Side-chain changes in a minibinder against a Musa protein annotated as angiotensin-converting enzyme 2

The chemical problem is to cover a helical surface where exposed leucine and phenylalanine lie among histidine, glutamine and arginine, burying the greasy groups without stranding the polar ones. The target is a Musa sequence annotated as angiotensin-converting enzyme 2, possibly a single domain, and the binder has 92 residues. Every structure and every effect on binding here is computed, not measured.

Target sequence: MGESSSSASYIRTVQHLIEQCLLFRMSKEECMEALAKHADIKSVITSTVWKELEKENGEFFQAYMKEQEEKAMEVEAAQRMQKILTELASKDYDKEE

Starting binder: GLPEFSEAFFDAYGLSPRQRRVLRALNRFVRVADRLEERSDDPERRRSVRAMRDHRYVAAIATVLSGDPEALDIEARVLEVMARIFDARARQ

Here is the predicted structure of the unmutated complex.
Amino acid sequence: MGESSSSASYIRTVQHLIEQCLLFRMSKEECMEALAKHADIKSVITSTVWKELEKENGEFFQAYMKEQEEKAMEVEAAQRMQKILTELASKDYDKEE
Amino acid sequence: GLPEFSEAFFDAYGLSPRQRRVLRALNRFVRVADRLEERSDDPERRRSVRAMRDHRYVAAIATVLSGDPEALDIEARVLEVMARIFDARARQ
């Protein structure tokens, strides 16, 4: 039961890492090498998950890349939110001490 | 660059250890991504690095706000690994 949940979480992590490698325009081979070296993920696991993503979601890869490029407006909102929250935390902290 | 989250911010909002891990990893990833972009001559490489940075920034904040422990663990690990990959590339 816990192993099943951990295995699913592990596979989702590998999936997300592959998605980031794709955004960075890495090849499958580059991704396999980088994840083996920096994440201690065996190449066969990366290859297997890559094939599953390609099989299920060829259009997903293209849509995912396009969606990331269109999120510039969300980044602006996140920057404003971080600045506002940081200013409020600083002012409230200073005032109440 | 994109603004970082301070330790004072973590304390002020009472963030959990998992939430703090995500935001610390995000801070490092942003720093490394900015350095990689700065050291890159190729305009396409610079755009890809910036897109990745922006994507992870938004995703990390959304994940922190969700409070979901599994999502927090996954996001932190993704940021930590991508920072290592970007750091290695920046030193080339």

Target residues are marked as such, and all others are the binder's. The starting binder is the first working design.

Trial 1. Leu2Phe + Val49Asp + Arg84Met is predicted to be strongly destabilizing for binding. Leu2 lies against target Val75 and Gln79, Val49 against target Phe24, and Arg84 hydrogen-bonds to the backbone of target His38. The variant has no reliable pose. A carboxylate beside an aromatic face and a lost hydrogen bond are both plausible costs.

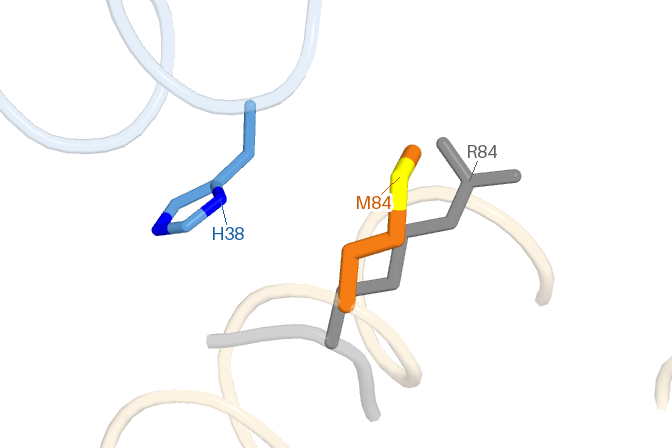
Arg84Met beside target His38, with the old side chain gray, the new one orange and target residues blue. Dashes in these pictures mark polar contacts in a single prediction; some don't hold up in repeat predictions, and the text doesn't count them.

Trial 2. Against the target, Ile85Val is predicted to perform worse than the working design. Ile85, on helix 4, rests on target Ala34 and His38. Removing just one carbon leaves the docking uncertain, which suggests that isoleucine's full reach is needed here.

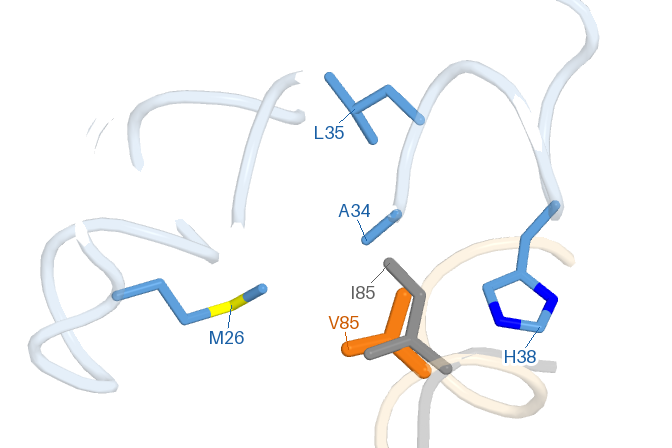
Ile85Val with target Met26, Ala34, Leu35 and His38.

Trial 3. When Pro3Ala + Asp54Asn + Val78Trp is introduced, the modelled complex is much weaker. Pro3 touches target Gln79 and Gln82, Asp54 target Val75, and Val78 target Leu17. No dependable arrangement emerges, possibly because an indole overfills the space valine occupies.

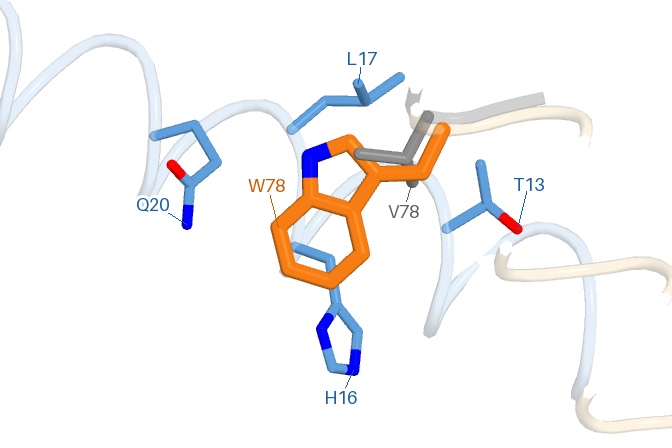
Val78Trp with target Thr13, His16, Leu17 and Gln20.

Trial 4. Tyr13Leu + Arg56His + Met82Gln + Phe86Trp is computed to destabilize binding severely. Leucine cannot make Tyr13's hydrogen bond to the backbone of target Leu85. Arg56 meets target Gln20, Met82 target Leu17 and Gln20, and Phe86 target Phe24. The new contacts are unresolved, but an amide and a larger ring may suit this greasy patch poorly.

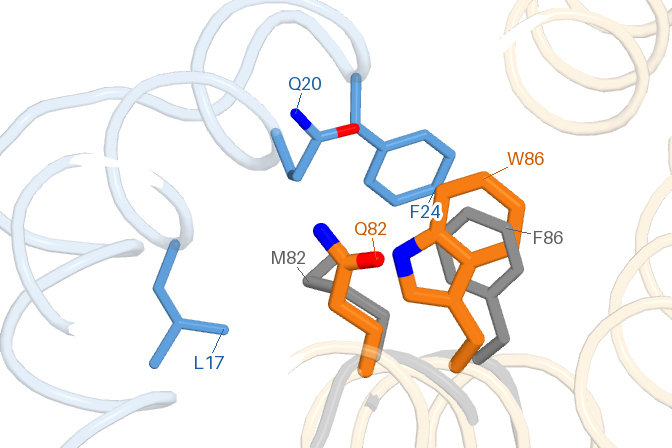
Met82Gln and Phe86Trp, overlaid on the earlier pose, with target Leu17, Gln20 and Phe24.

Trial 5. The Arg56Met + Arg77Gln + Ala88Ile + Arg89Lys variant fares far worse than the working design in prediction. Arg77 lies on target Thr13 and hydrogen-bonds to the backbone of target Ala39. Arg56 and Arg89 meet target Gln20 and Phe24 respectively, while Ala88 grazes target His38. Losing the arginines' reach may matter, though no trustworthy pose confirms it.

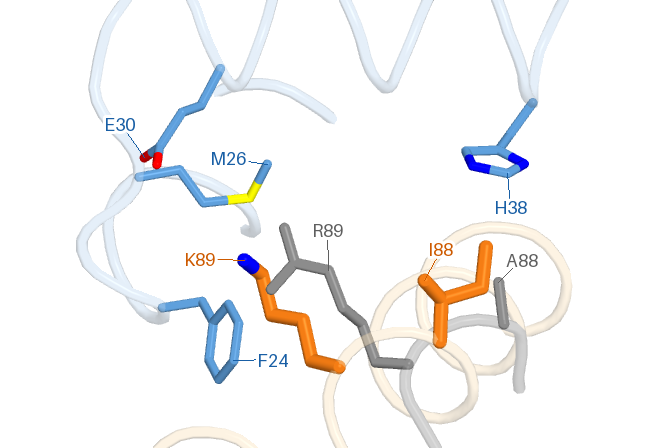
Arg89Lys and Ala88Ile with target Phe24, Met26, Glu30 and His38.

Trial 6. With Met52Leu + His55Ile + Val78Ile, predicted binding is about the same. Leu52 keeps methionine's contacts with target Gln20, Leu23 and Phe24, and Ile78 adds target His16 to Leu17. Ile55 gives up hydrogen bonds to target Tyr64 and Gln68 and only brushes target Leu23. Pro3, Glu4 and Tyr13 also lose interactions. Gains and losses may cancel, and the starting binder remains the working design.

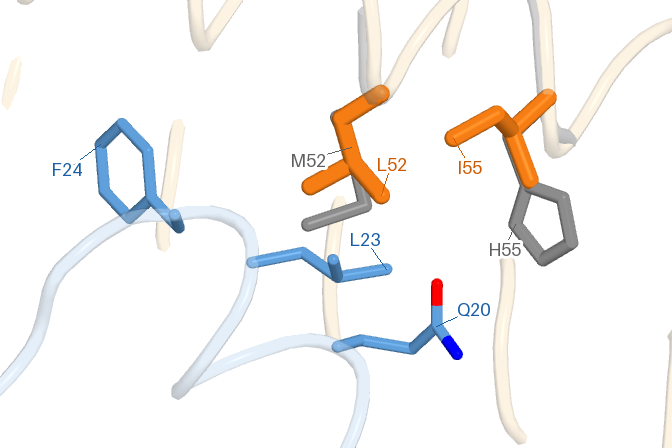
Met52Leu and His55Ile, the old binder overlaid on the new pose, with target Gln20, Leu23 and Phe24.

Trial 7. Leu2Phe + Phe9Trp + Ile74Lys + Arg84Asp is heavily destabilizing for modelled binding. Phe9 touches target Leu85, and Ile74 lies across target Arg12, Thr13 and His16. The variant cannot be placed with confidence. Lysine could be repelled by target Arg12, and aspartate cannot donate Arg84's backbone hydrogen bond.

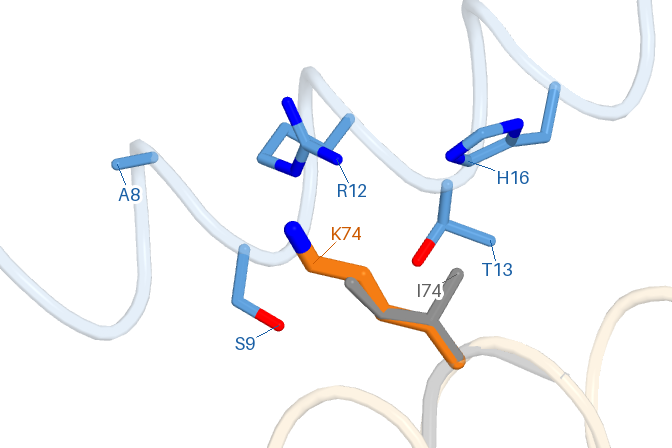
Ile74Lys, overlaid on the earlier pose, with target Ala8, Ser9, Arg12, Thr13 and His16.

Trial 8. Met52Leu + Leu65Gln + Val78Tyr + Phe86Tyr is expected to perform far worse than the working design. Its docking is unsettled. Leu52 was accommodated in trial 6 and Leu65 has no stable target contact, so suspicion falls on tyrosine's bulk at target Leu17 or its hydroxyl near target Phe24. An effect of Gln65 on the fold is also possible.

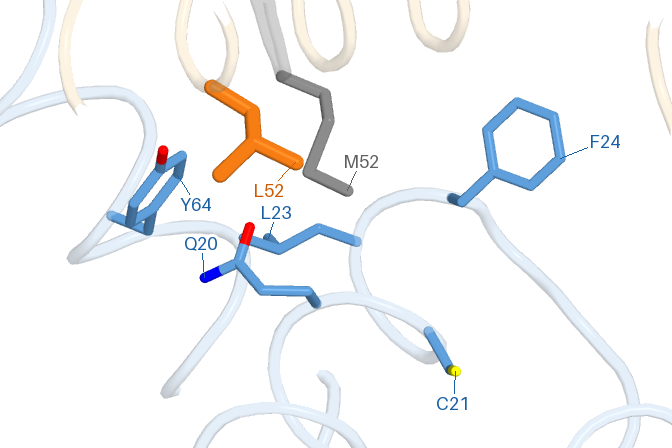
Met52Leu with target Gln20, Cys21, Leu23, Phe24 and Tyr64.

Trial 9. Introducing Leu2Ile + Ser48Phe + Ala88Leu + Arg89Phe makes the predicted complex much weaker. Ser48 and Arg89 both border target Phe24, and Ala88 sits just off target His38. Added rings may crowd an already surrounded phenylalanine, but no credible pose shows this.

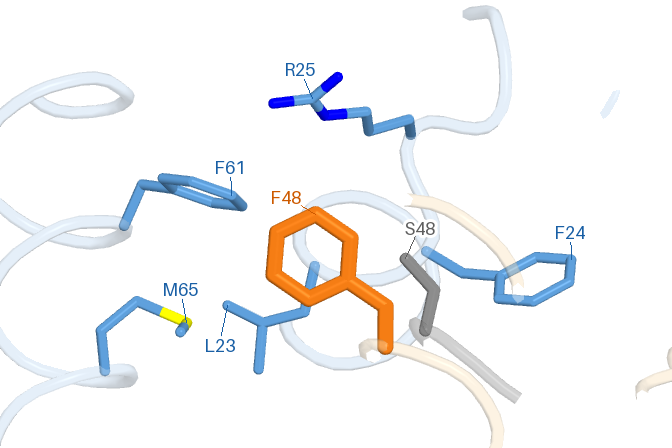
Ser48Phe with target Leu23, Phe24, Arg25, Phe61 and Met65.

Trial 10. For Pro3Glu + Asn27Asp + Val78Leu + Met82Thr, the predicted verdict is strongly destabilizing. Asn27 makes no lasting target contact, whereas Val78 and Met82 share target Leu17. The binder finds no clear placement. Leucine branches differently from valine and threonine is shorter than methionine, so either could spoil that fit.

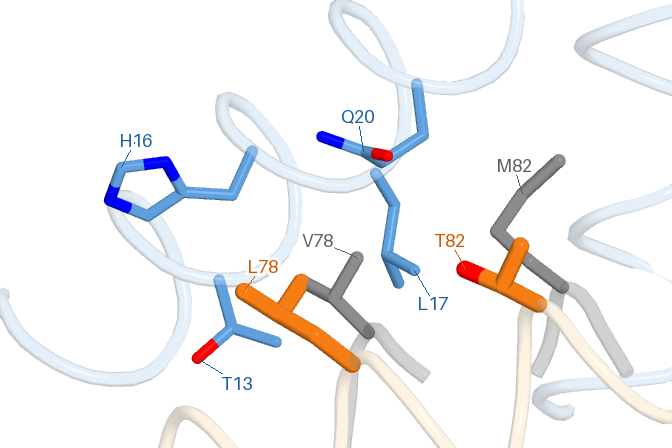
Val78Leu and Met82Thr with target Thr13, His16, Leu17 and Gln20.

Trial 11. Against the target, His55Asn is predicted to outperform the working design. The helix 3 histidine hydrogen-bonds to target Tyr64 and Gln68, while asparagine only skims target Gln68 and Lys71. Those bonds appear dispensable, as trial 6 also suggests, but the contacts do not explain the gain. Asn55 is carried forward.

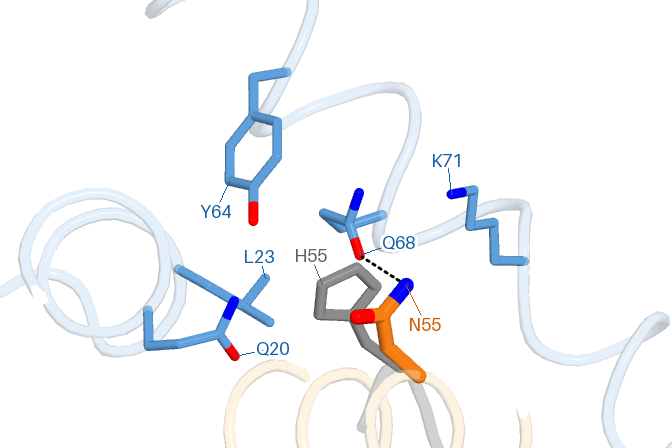
His55Asn with target Gln20, Leu23, Tyr64, Gln68 and Lys71.

Trial 12. When Arg45Leu + Glu70Phe + Phe86Arg is introduced, computed binding is far weaker. In the working design, Glu70 touches target Ser9 and forms a salt bridge with target Arg12, while Arg45 and Phe86 flank target Phe24. The new pose is indeterminate. Removing the ion pair and putting charge at position 86 could each contribute.

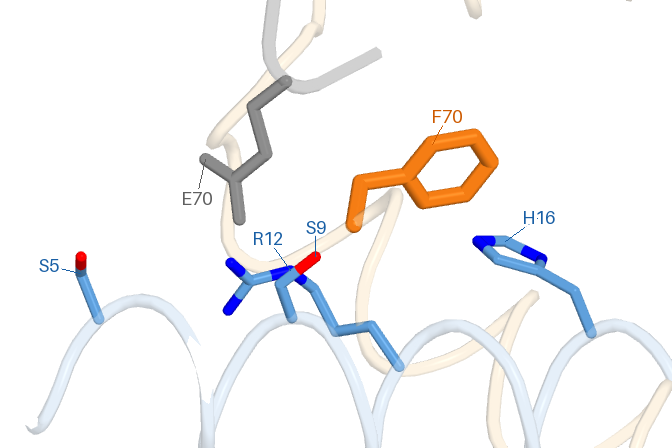
Glu70Phe, overlaid on the earlier pose, with target Ser5, Ser9, Arg12 and His16.

Trial 13. Met52Ala + Thr63Val + Phe86Leu + Gln92Arg is predicted to stabilize binding. Ala52 releases target Gln20 but keeps Leu23 and Phe24, Leu86 stays on target Phe24, and positions 63 and 92 remain off the interface. Phe29 joins target Phe24 as Leu36, Arg45 and Arg89 leave it. Ser48 gains target Arg25, and Val78 gains target His16. Smaller side chains may let the helices settle differently, though no change is isolated. All four enter the working design.

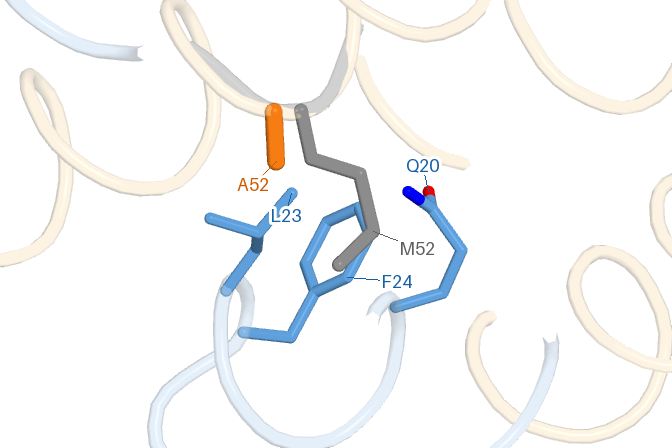
Met52Ala with target Gln20, Leu23 and Phe24.

Trial 14. The Glu4Ser + Arg53Leu + Arg77Gln + Val81Leu variant is modelled to do far worse than the working design. Glu4 is by now disengaged, and Arg53 only grazes target Phe24. With no firm pose to inspect, likelier causes are crowding where Val81 fits against target Leu17 and Ala39, or loss of Arg77's hydrogen bond to that alanine's backbone.

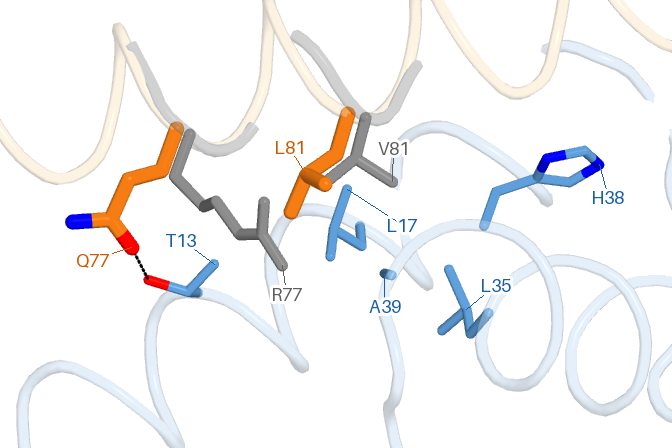
Val81Leu and Arg77Gln with target Thr13, Leu17, Leu35, His38 and Ala39.

Trial 15. With Phe5Asn + Arg56His + Glu70His + Val78Leu, the complex is expected to be much weaker. Phe5 no longer holds the target, but Arg56 meets target Gln20, Glu70 pairs with target Arg12, and Val78 covers target His16 and Leu17. Docking is again unreliable. The lost negative charge and leucine's shape are suspects, echoing trials 12 and 10.

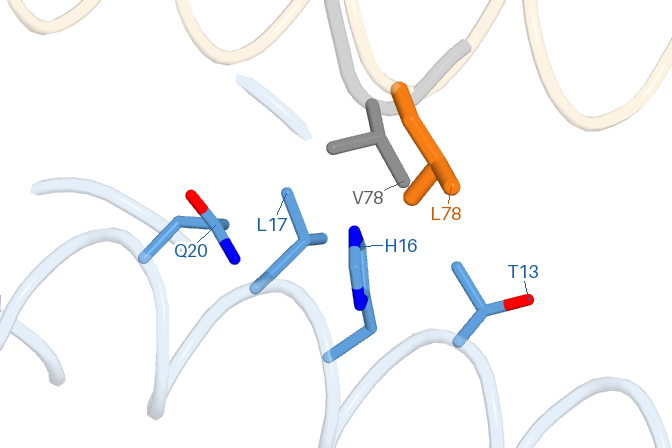
Val78Leu with target Thr13, His16, Leu17 and Gln20.

Trial 16. Leu2Pro + Val32Ala + Arg47Leu + Arg84Ser is stabilizing for predicted binding. Only position 84 steadily touches the target. Serine stays against target His38 and hydrogen-bonds to its side chain, where arginine bonded to its backbone. A hydroxyl may suit this imidazole better than the methionine or aspartate tried earlier, although the other changes could contribute indirectly. Glu44 loses its salt bridge to target Arg25. All four changes are kept.

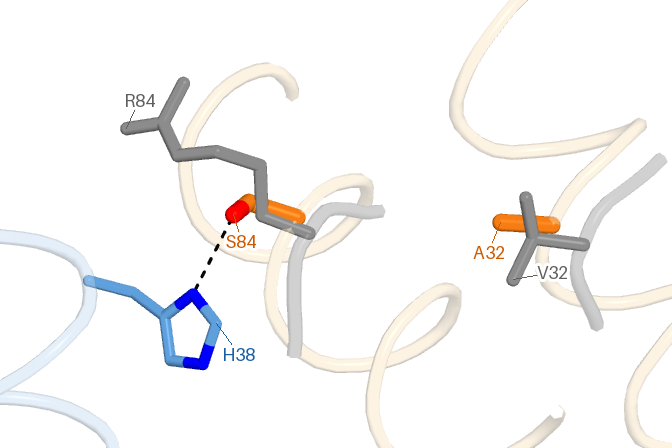
Arg84Ser and Val32Ala, with target His38.

Trial 17. Arg53Glu + Arg77Glu + Arg89Lys is computed to perform worse than the working design. Position 53 still skims target Phe24 and position 77 still lies on target Thr13, but Lys89 largely loses arginine's contact with target Met26. That looser packing may be the cost, as may the two charge reversals.

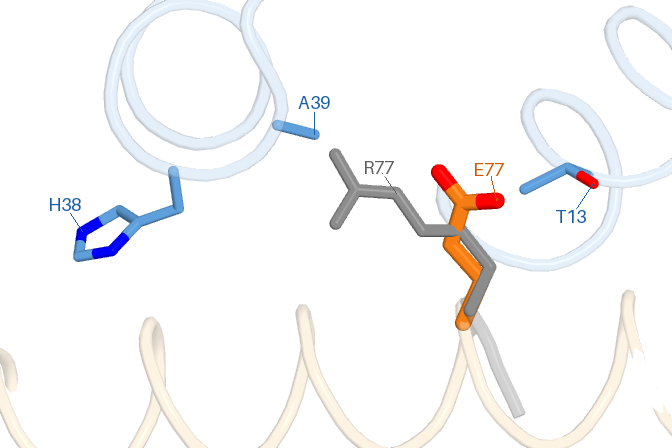
Arg77Glu with target Thr13, His38 and Ala39.

Trial 18. When Val30Arg + Val49Leu + Val58Pro is introduced, the modelled complex is tighter. Positions 30 and 58 have no consistent target contact before or after. Leu49, like valine, rests on target Phe24, and Glu44 regains its salt bridge to target Arg25. A longer hydrocarbon may cover the ring better, but the credit cannot be divided. All three are carried forward.

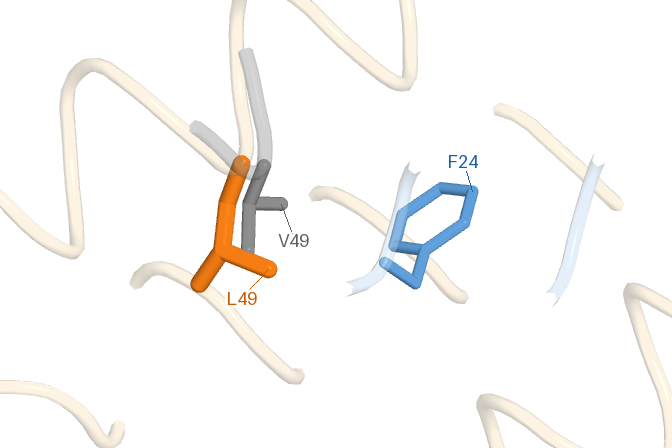
Val49Leu, the old binder overlaid on the new pose, with target Phe24.

The best design combines the changes from trials 11, 13, 16 and 18. It is predicted to bind far better than the starting binder, with a confidently modelled interface.

Final binder: GPPEFSEAFFDAYGLSPRQRRVLRALNRFRRAADRLEERSDDPERRLSLRAARDNRYPAAIAVVLSGDPEALDIEARVLEVMASILDARARR

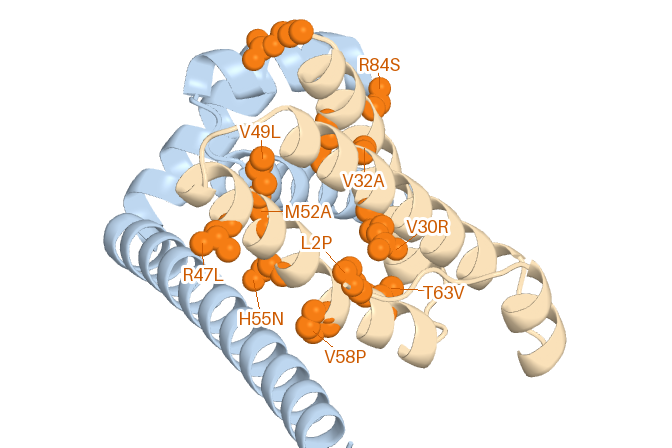
The final complex, with the target pale blue, the binder pale orange and side chains that differ from the start as orange spheres.

The predictions favor a close-fitting nonpolar core built mainly from helices 3 and 4. Target Phe24 is surrounded by Phe29, Leu49, Ala52, Met82 and Leu86, and target Leu17 is covered by Val78, Val81 and Met82. Position 78 appears to want a beta-branched valine or isoleucine. Ile74 lies against target Ser9 and Arg12, and Ile85 reaches target Met26, Ala34 and His38.

Around that core, the favored designs pair Glu70 with target Arg12, Glu44 and Ser48 with target Arg25, and Ser84 with target His38. They keep arginine at positions 56, 77 and 89 and prefer asparagine at 55. The early contacts made by the binder's N-terminal region appear dispensable.

The predictions argue against shortening Ile85. More tentatively, since these changes came in groups, they disfavor aromatics or leucine at 78, extra rings around target Phe24, charged or polar side chains at 49, 74, 82 and 86, and loss of the carboxylate facing target Arg12.